# Fitting an antibody Fv to a helix-and-loop site on a response regulator

This site mixes nonpolar side chains, charged groups and exposed backbone. A binder has to cover the greasy parts while replacing the hydrogen bonds that polar groups give up when water leaves. The target is a response regulator from Hyphomicrobiales, and the binder is an antibody Fv.

Target sequence: MGSDIVVLVVEDDVFQRLLAVDLVEAAGFTALEAKSGDEALKVLENRADISILFTDVRMPGDTNGLQLARFVSERYPCVQIIIVSGDTSPTDTSMPLGSAFFAKPYRDEQITRTLNRFATLH

Starting Fv: VH: QVQLQQSGAELVKPGASVKLSCTPSGFTVTKAAMQWVKQRPEQGLEWIGRIVASKGDIKYDPKFQGKATITADTSSNTAYLQLSSLTSEDTAVYYCASTGVSPPAPGGFAYWGQGTTVTVSS VL: DIEMTQSPSSLGVSVGEKVTMSCKSSQNLEDKFLNTNALAWYQQKPGQSPKLLIYWASTRASGVPDRFTGTGSGTDFTLTISSVKAEDLAVYYCQQNFKYPLTFGAGTKLELK

Predicted structure:
């Protein structure tokens, strides 16, 4: 398991973002933070070492989490994607190939297991 | 440094198939999108397709669907291009290429193999 | 598909000259999320693999000399070599990586006069 795995956590709610960061760090990985899709794009432009995108769907601004995930799947095809949402089931056509989806509230074990699975792909 | 080592030249008959290989050194095939590019004698470059092995995601130029099959084998750290039903139009140099593991964002193909010459002769 | 048109097809030069070559795309290559253009330039010397020179229209790849400059946006792009050296004689290709299928221009061949 690579201790150099970098996860970009994208979540506008400060408490949920801190909880997600704690999960990433507890898995032994490095967490980067963004509070919007636009901020996440700036982080992606400046960091080539991001292995996993962990994003909420609903966020303020012009770029929601599904738009962000689709953009990342096209432009950063080796970045693995975790999407979380208050909705129970996004449409098939919205989800990039290979992405993982979890409805809120999600359990820590679901996220941790997925983070570890994705980490083994790198 | 990073290198893409391709298999040796092929002399084949029309109607046959050939399978070309590309083995990166300095990174694993799962860490980058592996691209295939065709160049006929004294002609330009044509993108065939690419594979993101970590996701099982394969894209082709429609012109090569049915002609080209792109795969990867993570246990041998090798990407493959299979060409079927060969004709004289398939005589070309075939390159593997990759953006690599660390461009700051998606860009051009930073790494290229040495090319494999396929000659289809009757 | 996005068509990439390069001009001229060939260009005769002397060592030390400034050279420009054009690449035009049939569609806008500006990526509004990255605020840049998905356009790359490659150099291919005889008998060699292509080598990446420029990505995102204007960013030099690692190890590429300062005499190579990419400019342009949208559909019109230019590669400039400020002072040509003998080692720069090659075919130069542009490529869009904005939309699948990825496509290359036909190339501009740089030759000695």
């Amino acid at each position: 398991m690579g201790s150099d795995i970098v996860v970009l956590v994208v979540e506008d709610d400060v408490f949920q973002r801190l909880l997600a960061v704690d999960l990433v760090e507890a898995a032994g990985f490095t967490a980067l933070e963004a509070k919007s899709g636009d901020e996440a794009l700036k982080v992606l432009e400046n960091r080539a070492d991001i292995s996993i995108l962990f994003t909420d769907v609903r966020m303020p601004g012009d770029t929601n989490g599904l738009q962000l995930a689709r953009f990342v799947s096209e432009r950063y095809p080796c970045v693995q994607i975790i999407i979380v949402s208050g909705d129970t089931s996004p449409t098939d056509t919205s989800m990039p190939l290979g992405s993982a989806f979890f409805a809120k509230p999600y359990r820590d074990e679901q996220i941790t297991r997925t983070l570890n699975r994705f980490a083994t792909l790198h | 440094q990073v290198q893409l080592q391709q298999s040796g030249a092929e002399l084949v008959k029309p109607g046959a198939s050939v399978k070309l290989s590309c083995t990166p050194s300095g990174f694993t095939v799962t860490k980058a999108a592996m691209q295939w590019v065709k160049q006929r004698p004294e002609q330009g470059l044509e993108w065939i397709g690419r594979i993101v092995a970590s996701k099982g995601d394969i894209k082709y130029d429609p012109k090569f669907q049915g002609k080209a099959t792109i795969t990867a084998d993570t246990s041998s750290n090798t990407a493959y291009l299979q060409l079927s039903s060969l004709t004289s139009e398939d005589t070309a140099v075939y390159y593997c290429a990759s953006t690599g593991v660390s461009p700051p964002a998606p860009g051009g193909f930073a790494y290229w193999g040495q090319g494999t010459t396929v000659t289809v002769s009757s | 598909d996005i068509e990439m048109t390069q001009s001229p097809s060939s260009l005769g030069v002397s060592v030390g000259e400034k050279v420009t070559m054009s690449c035009k795309s049939s569609q806008n290559l500006e990526d509004k999320f990255l605020n840049t253009n998905a356009l790359a330039w490659y150099q291919q010397k005889p008998g060699q693999s292509p080598k990446l020179l420029i990505y995102w229209a204007s960013t030099r790849a690692s190890g590429v000399p300062d005499r190579f400059t990419g400019t342009g946006s949208g559909t019109d792009f230019t590669l400039t070599i400020s002072s040509v050296k003998a080692e720069d004689l090659a075919v130069y290709y542009c490529q869009q990586n904005f939309k699948y299928p990825l496509t290359f221009g036909a190339g501009t061949k740089l030759e000695l006069k």

Every structure and every effect on binding here is computed rather than measured. Binder residues carry H: or L: for the heavy or light chain, numbered sequentially along each; unprefixed residues belong to the target. Each mutant is built on and compared with the reference, the best design so far.

## 1. H:Lys55 to Val

In CDR-H2, H:Lys55 hydrogen-bonds to the backbone of Pro77 and Val79 and rests against Gln80. There is reason to expect that valine makes binding weaker, so lysine stays. The mutant has no reliable pose, but valine's short hydrocarbon side chain cannot donate those hydrogen bonds, a likely cause.

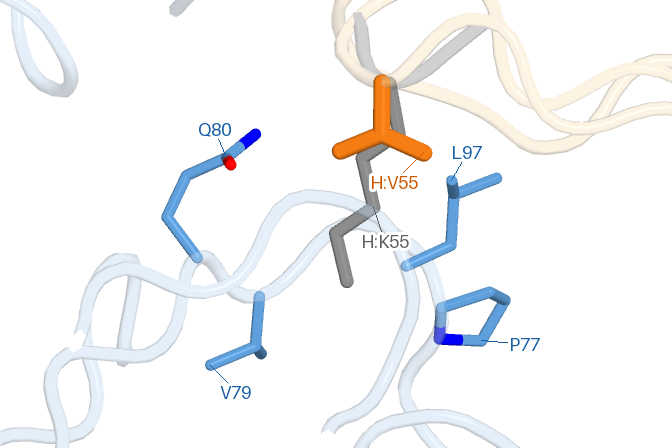
H:Lys55 to Val overlaid on the earlier pose, with the old side chain gray, the new one orange, and target Pro77, Val79 and Gln80 blue. The close-ups each come from a single predicted structure, whose polar contacts are dashed; the text follows the consensus of the predictions, so the two can differ.

## 2. H:Val52 to Pro and L:Asn97 to His

H:Val52 in CDR-H2 lies against Pro77 and Cys78, while the backbone of L:Asn97 in CDR-L3 hydrogen-bonds to Arg75. Relative to the reference, predicted binding deteriorates, and both mutations are dropped. The new contacts are uncertain. Proline may distort CDR-H2, or histidine may crowd CDR-L3.

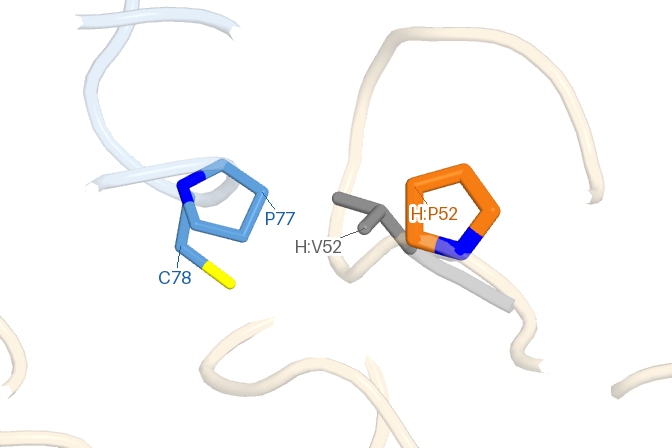
H:Val52 to Pro overlaid on the earlier pose, beside target Pro77 and Cys78.

## 3. L:Tyr100 to Arg

L:Tyr100 in CDR-L3 only grazes Glu74. The arginine variant is predicted to gain affinity and becomes the reference. L:Arg100 forms a salt bridge with Glu74. Pairing that carboxylate with a positive charge probably outweighs the hydrogen bond lost between H:Ser54 and Gln80.

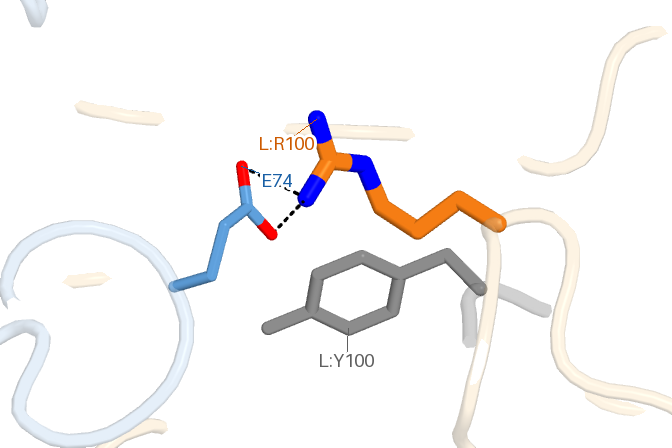
L:Tyr100 to Arg, with target Glu74.

## 4. H:Ala105 to Pro and H:Pro106 to Val

In the reference's CDR-H3, H:Ala105 has no persistent contact and H:Pro106 just brushes Arg75. Given both mutations, the binder is expected to bind about as before, and neither is kept. H:Pro105 meets Tyr76, and nearby H:Pro103 and H:Pro104 gain contact with Arg47 and Glu45, respectively, but H:Val106 finds no steady partner. The loop seems to rearrange its contacts without net benefit.

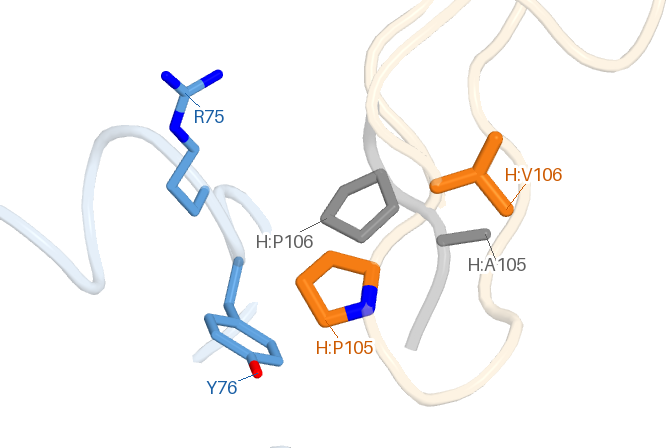
H:Ala105 to Pro and H:Pro106 to Val, with target Arg75 and Tyr76.

## 5. H:Lys31 to Arg

H:Lys31 in CDR-H1 lightly touches Cys78 and His122. When arginine is introduced, modelled binding is essentially unchanged, so the reference stands. H:Arg31 settles against His122, while hydrogen bonds return from H:Thr30 to the Leu121 backbone and from H:Ser54 to Gln80. These added contacts leave the flat result unexplained.

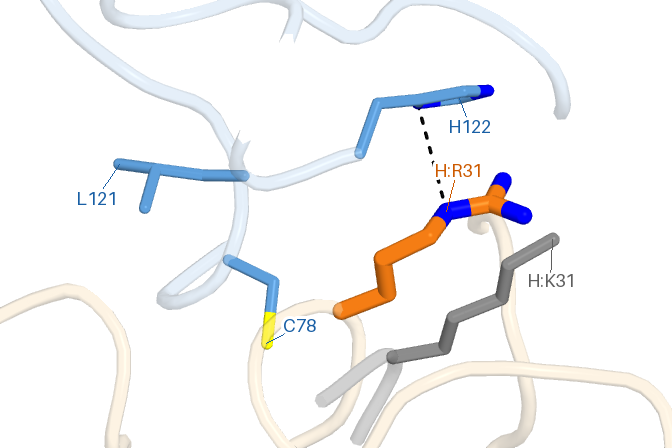
H:Lys31 to Arg, with target Cys78, Leu121 and His122.

## 6. H:Lys31 to Asp and L:Arg100 to Ile

H:Lys31 skims Cys78 and His122, and L:Arg100 pairs with Glu74. With both mutations present, computed binding appears diminished, and the mutant is set aside. H:Asp31 remains as marginal as the lysine, while L:Ile100 has no lasting contact. The lost salt bridge is the likelier cause, though the charge reversal in CDR-H1 may contribute.

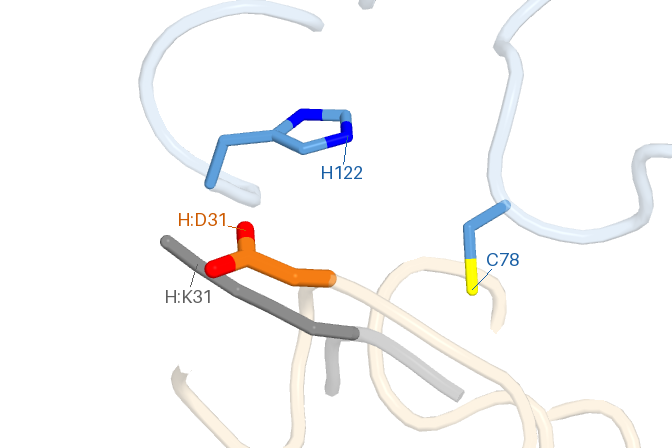
H:Lys31 to Asp, with target Cys78 and His122.

## 7. L:Phe33 to Leu

L:Phe33 in CDR-L1 nestles among Leu41, Thr63, Gln67 and Phe71. Leucine is expected to weaken binding, so phenylalanine stays. No dependable pose emerges. Leucine is also nonpolar, but probably cannot cover this patch as a broad aromatic ring does.

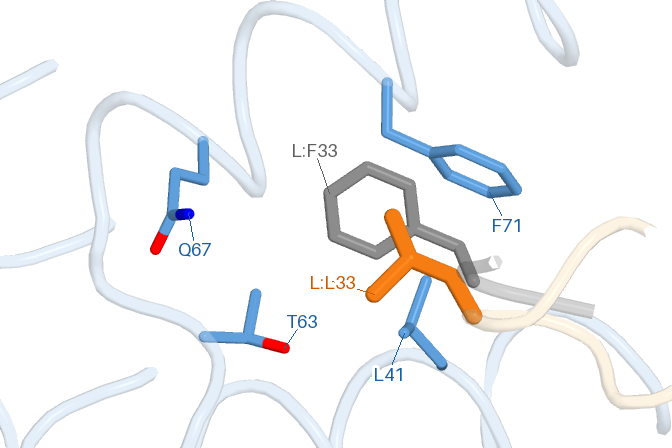
L:Phe33 to Leu, with target Leu41, Thr63, Gln67 and Phe71.

## 8. L:Phe33 to Ile and L:Arg100 to Lys

These mutations replace the same aromatic ring and the partner of Glu74. Against the reference, predicted binding declines, and neither carries forward. L:Ile33 reaches Leu41 and Phe71 but no longer Thr63 or Gln67. L:Lys100 keeps the salt bridge, while the L:Asn97 backbone loses its hydrogen bond to Arg75. Reduced coverage would fit mutant 7, but a cost from lysine cannot be excluded.

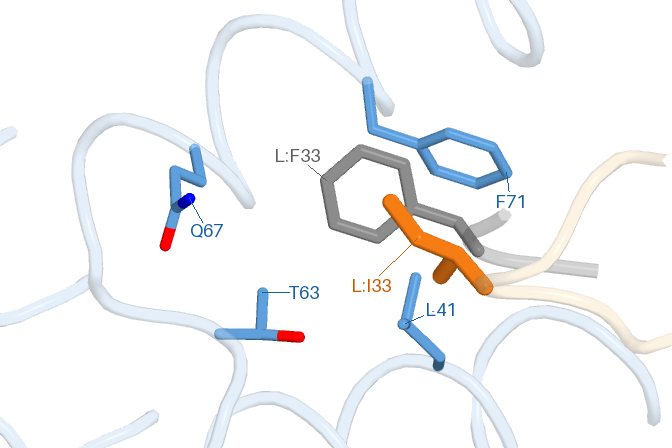
L:Phe33 to Ile, with target Leu41, Thr63, Gln67 and Phe71.

## 9. L:Arg100 to Ile

Here the arginine that pairs with Glu74 changes alone. The isoleucine variant loses predicted affinity and is discarded. Its placement is uncertain, but isoleucine cannot form a salt bridge, which supports the reading of mutant 6.

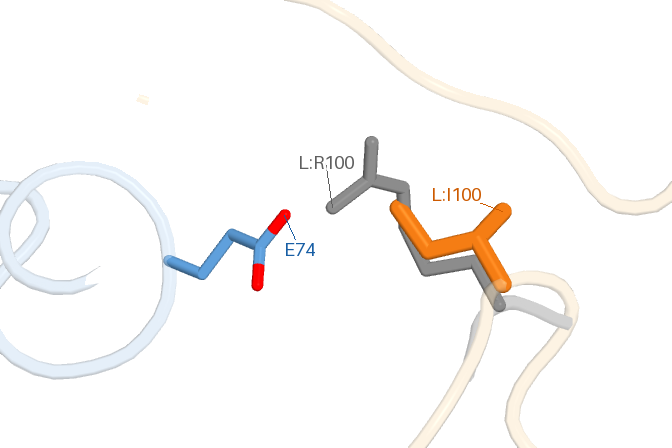
L:Arg100 to Ile, with target Glu74.

## 10. H:Asp57 to Asn and H:Pro103 to Ile

H:Asp57 in CDR-H2 contacts Leu97, and H:Pro103 in CDR-H3 rests on Ala48. Given this pair, the binder is predicted to bind far worse, so both original residues stay. Without a trustworthy pose, contacts cannot explain the size of the drop. Removing a charge or freeing a proline-constrained backbone could each unsettle a loop.

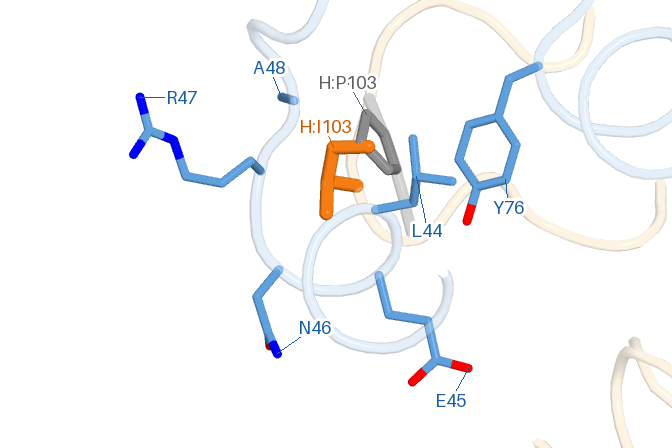
H:Pro103 to Ile, with target Leu44 through Ala48 and Tyr76.

## 11. H:Ser54 to Glu

H:Ser54 in CDR-H2 makes faint contact with Cys78, Gln80 and Leu121. When glutamate is introduced, modelled binding is greatly weakened, and serine is retained. The complex cannot be placed with confidence. A longer, charged side chain may be hard to fit and hydrate beside these uncharged residues.

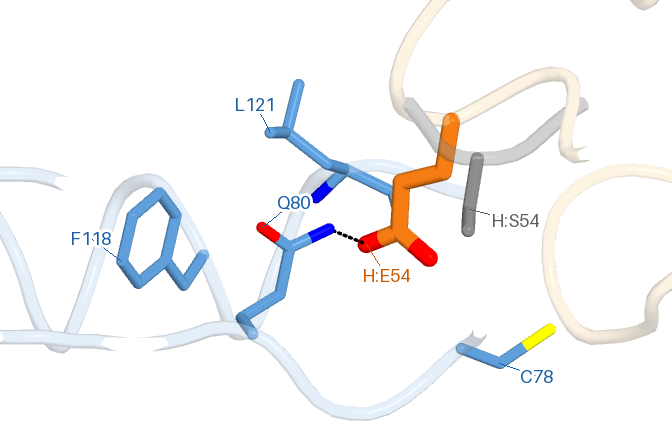
H:Ser54 to Glu, with target Cys78, Gln80, Phe118 and Leu121.

## 12. L:Asp31 to Glu and L:Ala38 to Leu

In CDR-L1, L:Asp31 forms a salt bridge with Arg75, which L:Ala38 scarcely reaches. In the presence of both mutations, predicted binding appears greatly enhanced. This mutant, still carrying L:Arg100, becomes the reference.

L:Glu31 keeps the salt bridge and adds contact with Phe71, while L:Leu38 lies against Arg75. Elsewhere, H:Pro106 meets Tyr76 and the L:Phe98 backbone regains its hydrogen bond to Arg75. The longer side chains plausibly enclose Arg75 more snugly while keeping its charge paired, though neither mutation can be credited alone.

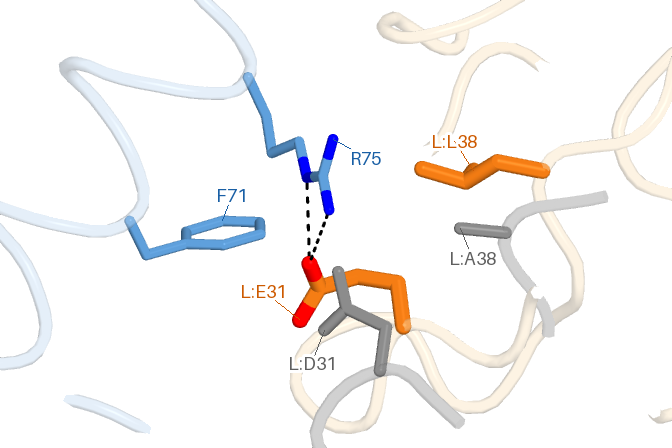
L:Asp31 to Glu and L:Ala38 to Leu, with target Phe71 and Arg75.

## 13. H:Ser54 to Thr and L:Leu38 to Phe

H:Ser54 now sits against Leu121, and L:Leu38 against Arg75. There is reason to expect weaker binding from this pair, which is not adopted. Both new residues keep the same partners, so the contacts offer no clear explanation. Extra bulk at either position may fit less comfortably.

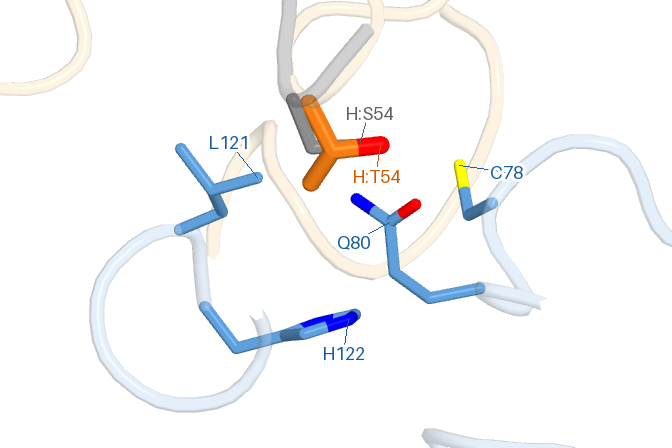
H:Ser54 to Thr, with target Cys78, Gln80, Leu121 and His122.

## 14. H:Lys55 to Arg

H:Lys55 still hydrogen-bonds to the Pro77 and Val79 backbone and touches Gln80. Relative to the reference, computed binding deteriorates, so lysine remains. H:Arg55 keeps those bonds and adds others to Ser73 and the Leu97 backbone, resting on Ser73 instead of Gln80. The added bonds do not account for a decline. Taken with mutant 1, this suggests that lysine's shape matters along with its ability to donate hydrogen bonds.

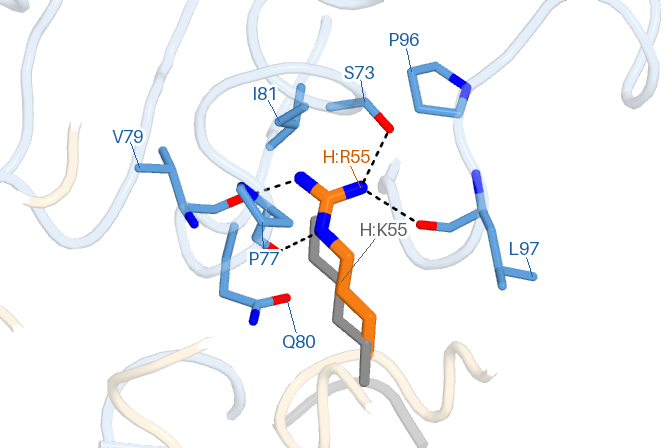
H:Lys55 to Arg, with target Ser73, Pro77, Val79, Gln80 and Leu97.

## 15. H:Lys31 to Arg and H:Ala32 to Phe

In CDR-H1, H:Lys31 grazes Cys78 and His122, and H:Ala32 just reaches Cys78. The double variant is predicted to gain affinity and becomes the reference. H:Arg31 lies against His122 and hydrogen-bonds to it, H:Phe32 still only brushes Cys78, and H:Pro104 gains contact with Ala48.

Arginine alone makes little difference in mutant 5, so phenylalanine may help by shaping the neighbouring loops. The light chain also differs between those mutants, however, which leaves the credit unresolved.

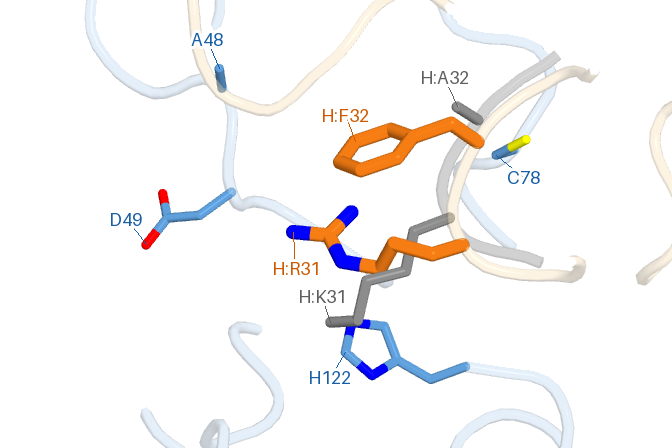
H:Lys31 to Arg and H:Ala32 to Phe, with target Ala48, Cys78 and His122.

## The resulting design

Mutant 15 is the best overall and is predicted to bind far better than the starting Fv, with a confidently modelled interface. It carries H:Lys31 to Arg, H:Ala32 to Phe, L:Asp31 to Glu, L:Ala38 to Leu and L:Tyr100 to Arg.

Final Fv: VH: QVQLQQSGAELVKPGASVKLSCTPSGFTVTRFAMQWVKQRPEQGLEWIGRIVASKGDIKYDPKFQGKATITADTSSNTAYLQLSSLTSEDTAVYYCASTGVSPPAPGGFAYWGQGTTVTVSS VL: DIEMTQSPSSLGVSVGEKVTMSCKSSQNLEEKFLNTNLLAWYQQKPGQSPKLLIYWASTRASGVPDRFTGTGSGTDFTLTISSVKAEDLAVYYCQQNFKRPLTFGAGTKLELK

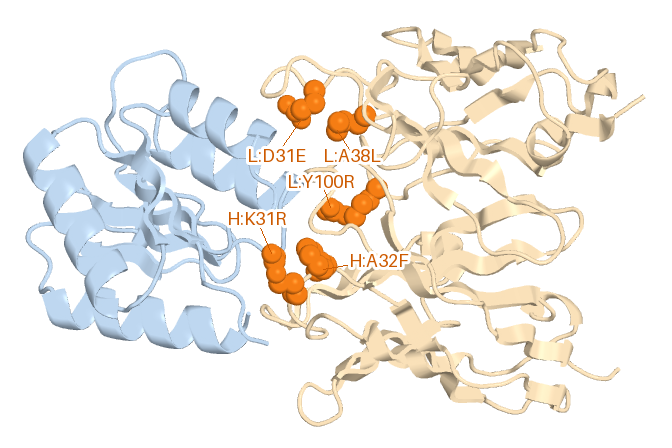
The whole final complex, with the target pale blue, the binder pale orange and side chains that differ from the start as orange spheres.

## What this target wants from a binder

On the light chain, the predictions favor complementary charges with close nonpolar packing. L:Arg100 supplies a positive partner for Glu74. Acidic L:Glu31 and aliphatic L:Leu38, favored as a pair, surround Arg75 together with the backbone of L:Asn97 and L:Phe98. Aromatic L:Phe33 covers Leu41 and Phe71.

On the heavy chain, they favor H:Lys55 as a donor to the Pro77 and Val79 backbone, and small, neutral H:Ser54 beside Gln80 and Leu121. H:Arg31, reaching His122, is favored in combination with H:Phe32.

The predictions argue against glutamate in place of H:Ser54, an uncharged partner for Glu74, and aliphatic replacements for L:Phe33. Even the conservative H:Lys55 to Arg is disfavored despite its added hydrogen bonds. They also lean toward keeping H:Val52, H:Asp57, H:Pro103 and L:Asn97, though that evidence comes only from paired mutations.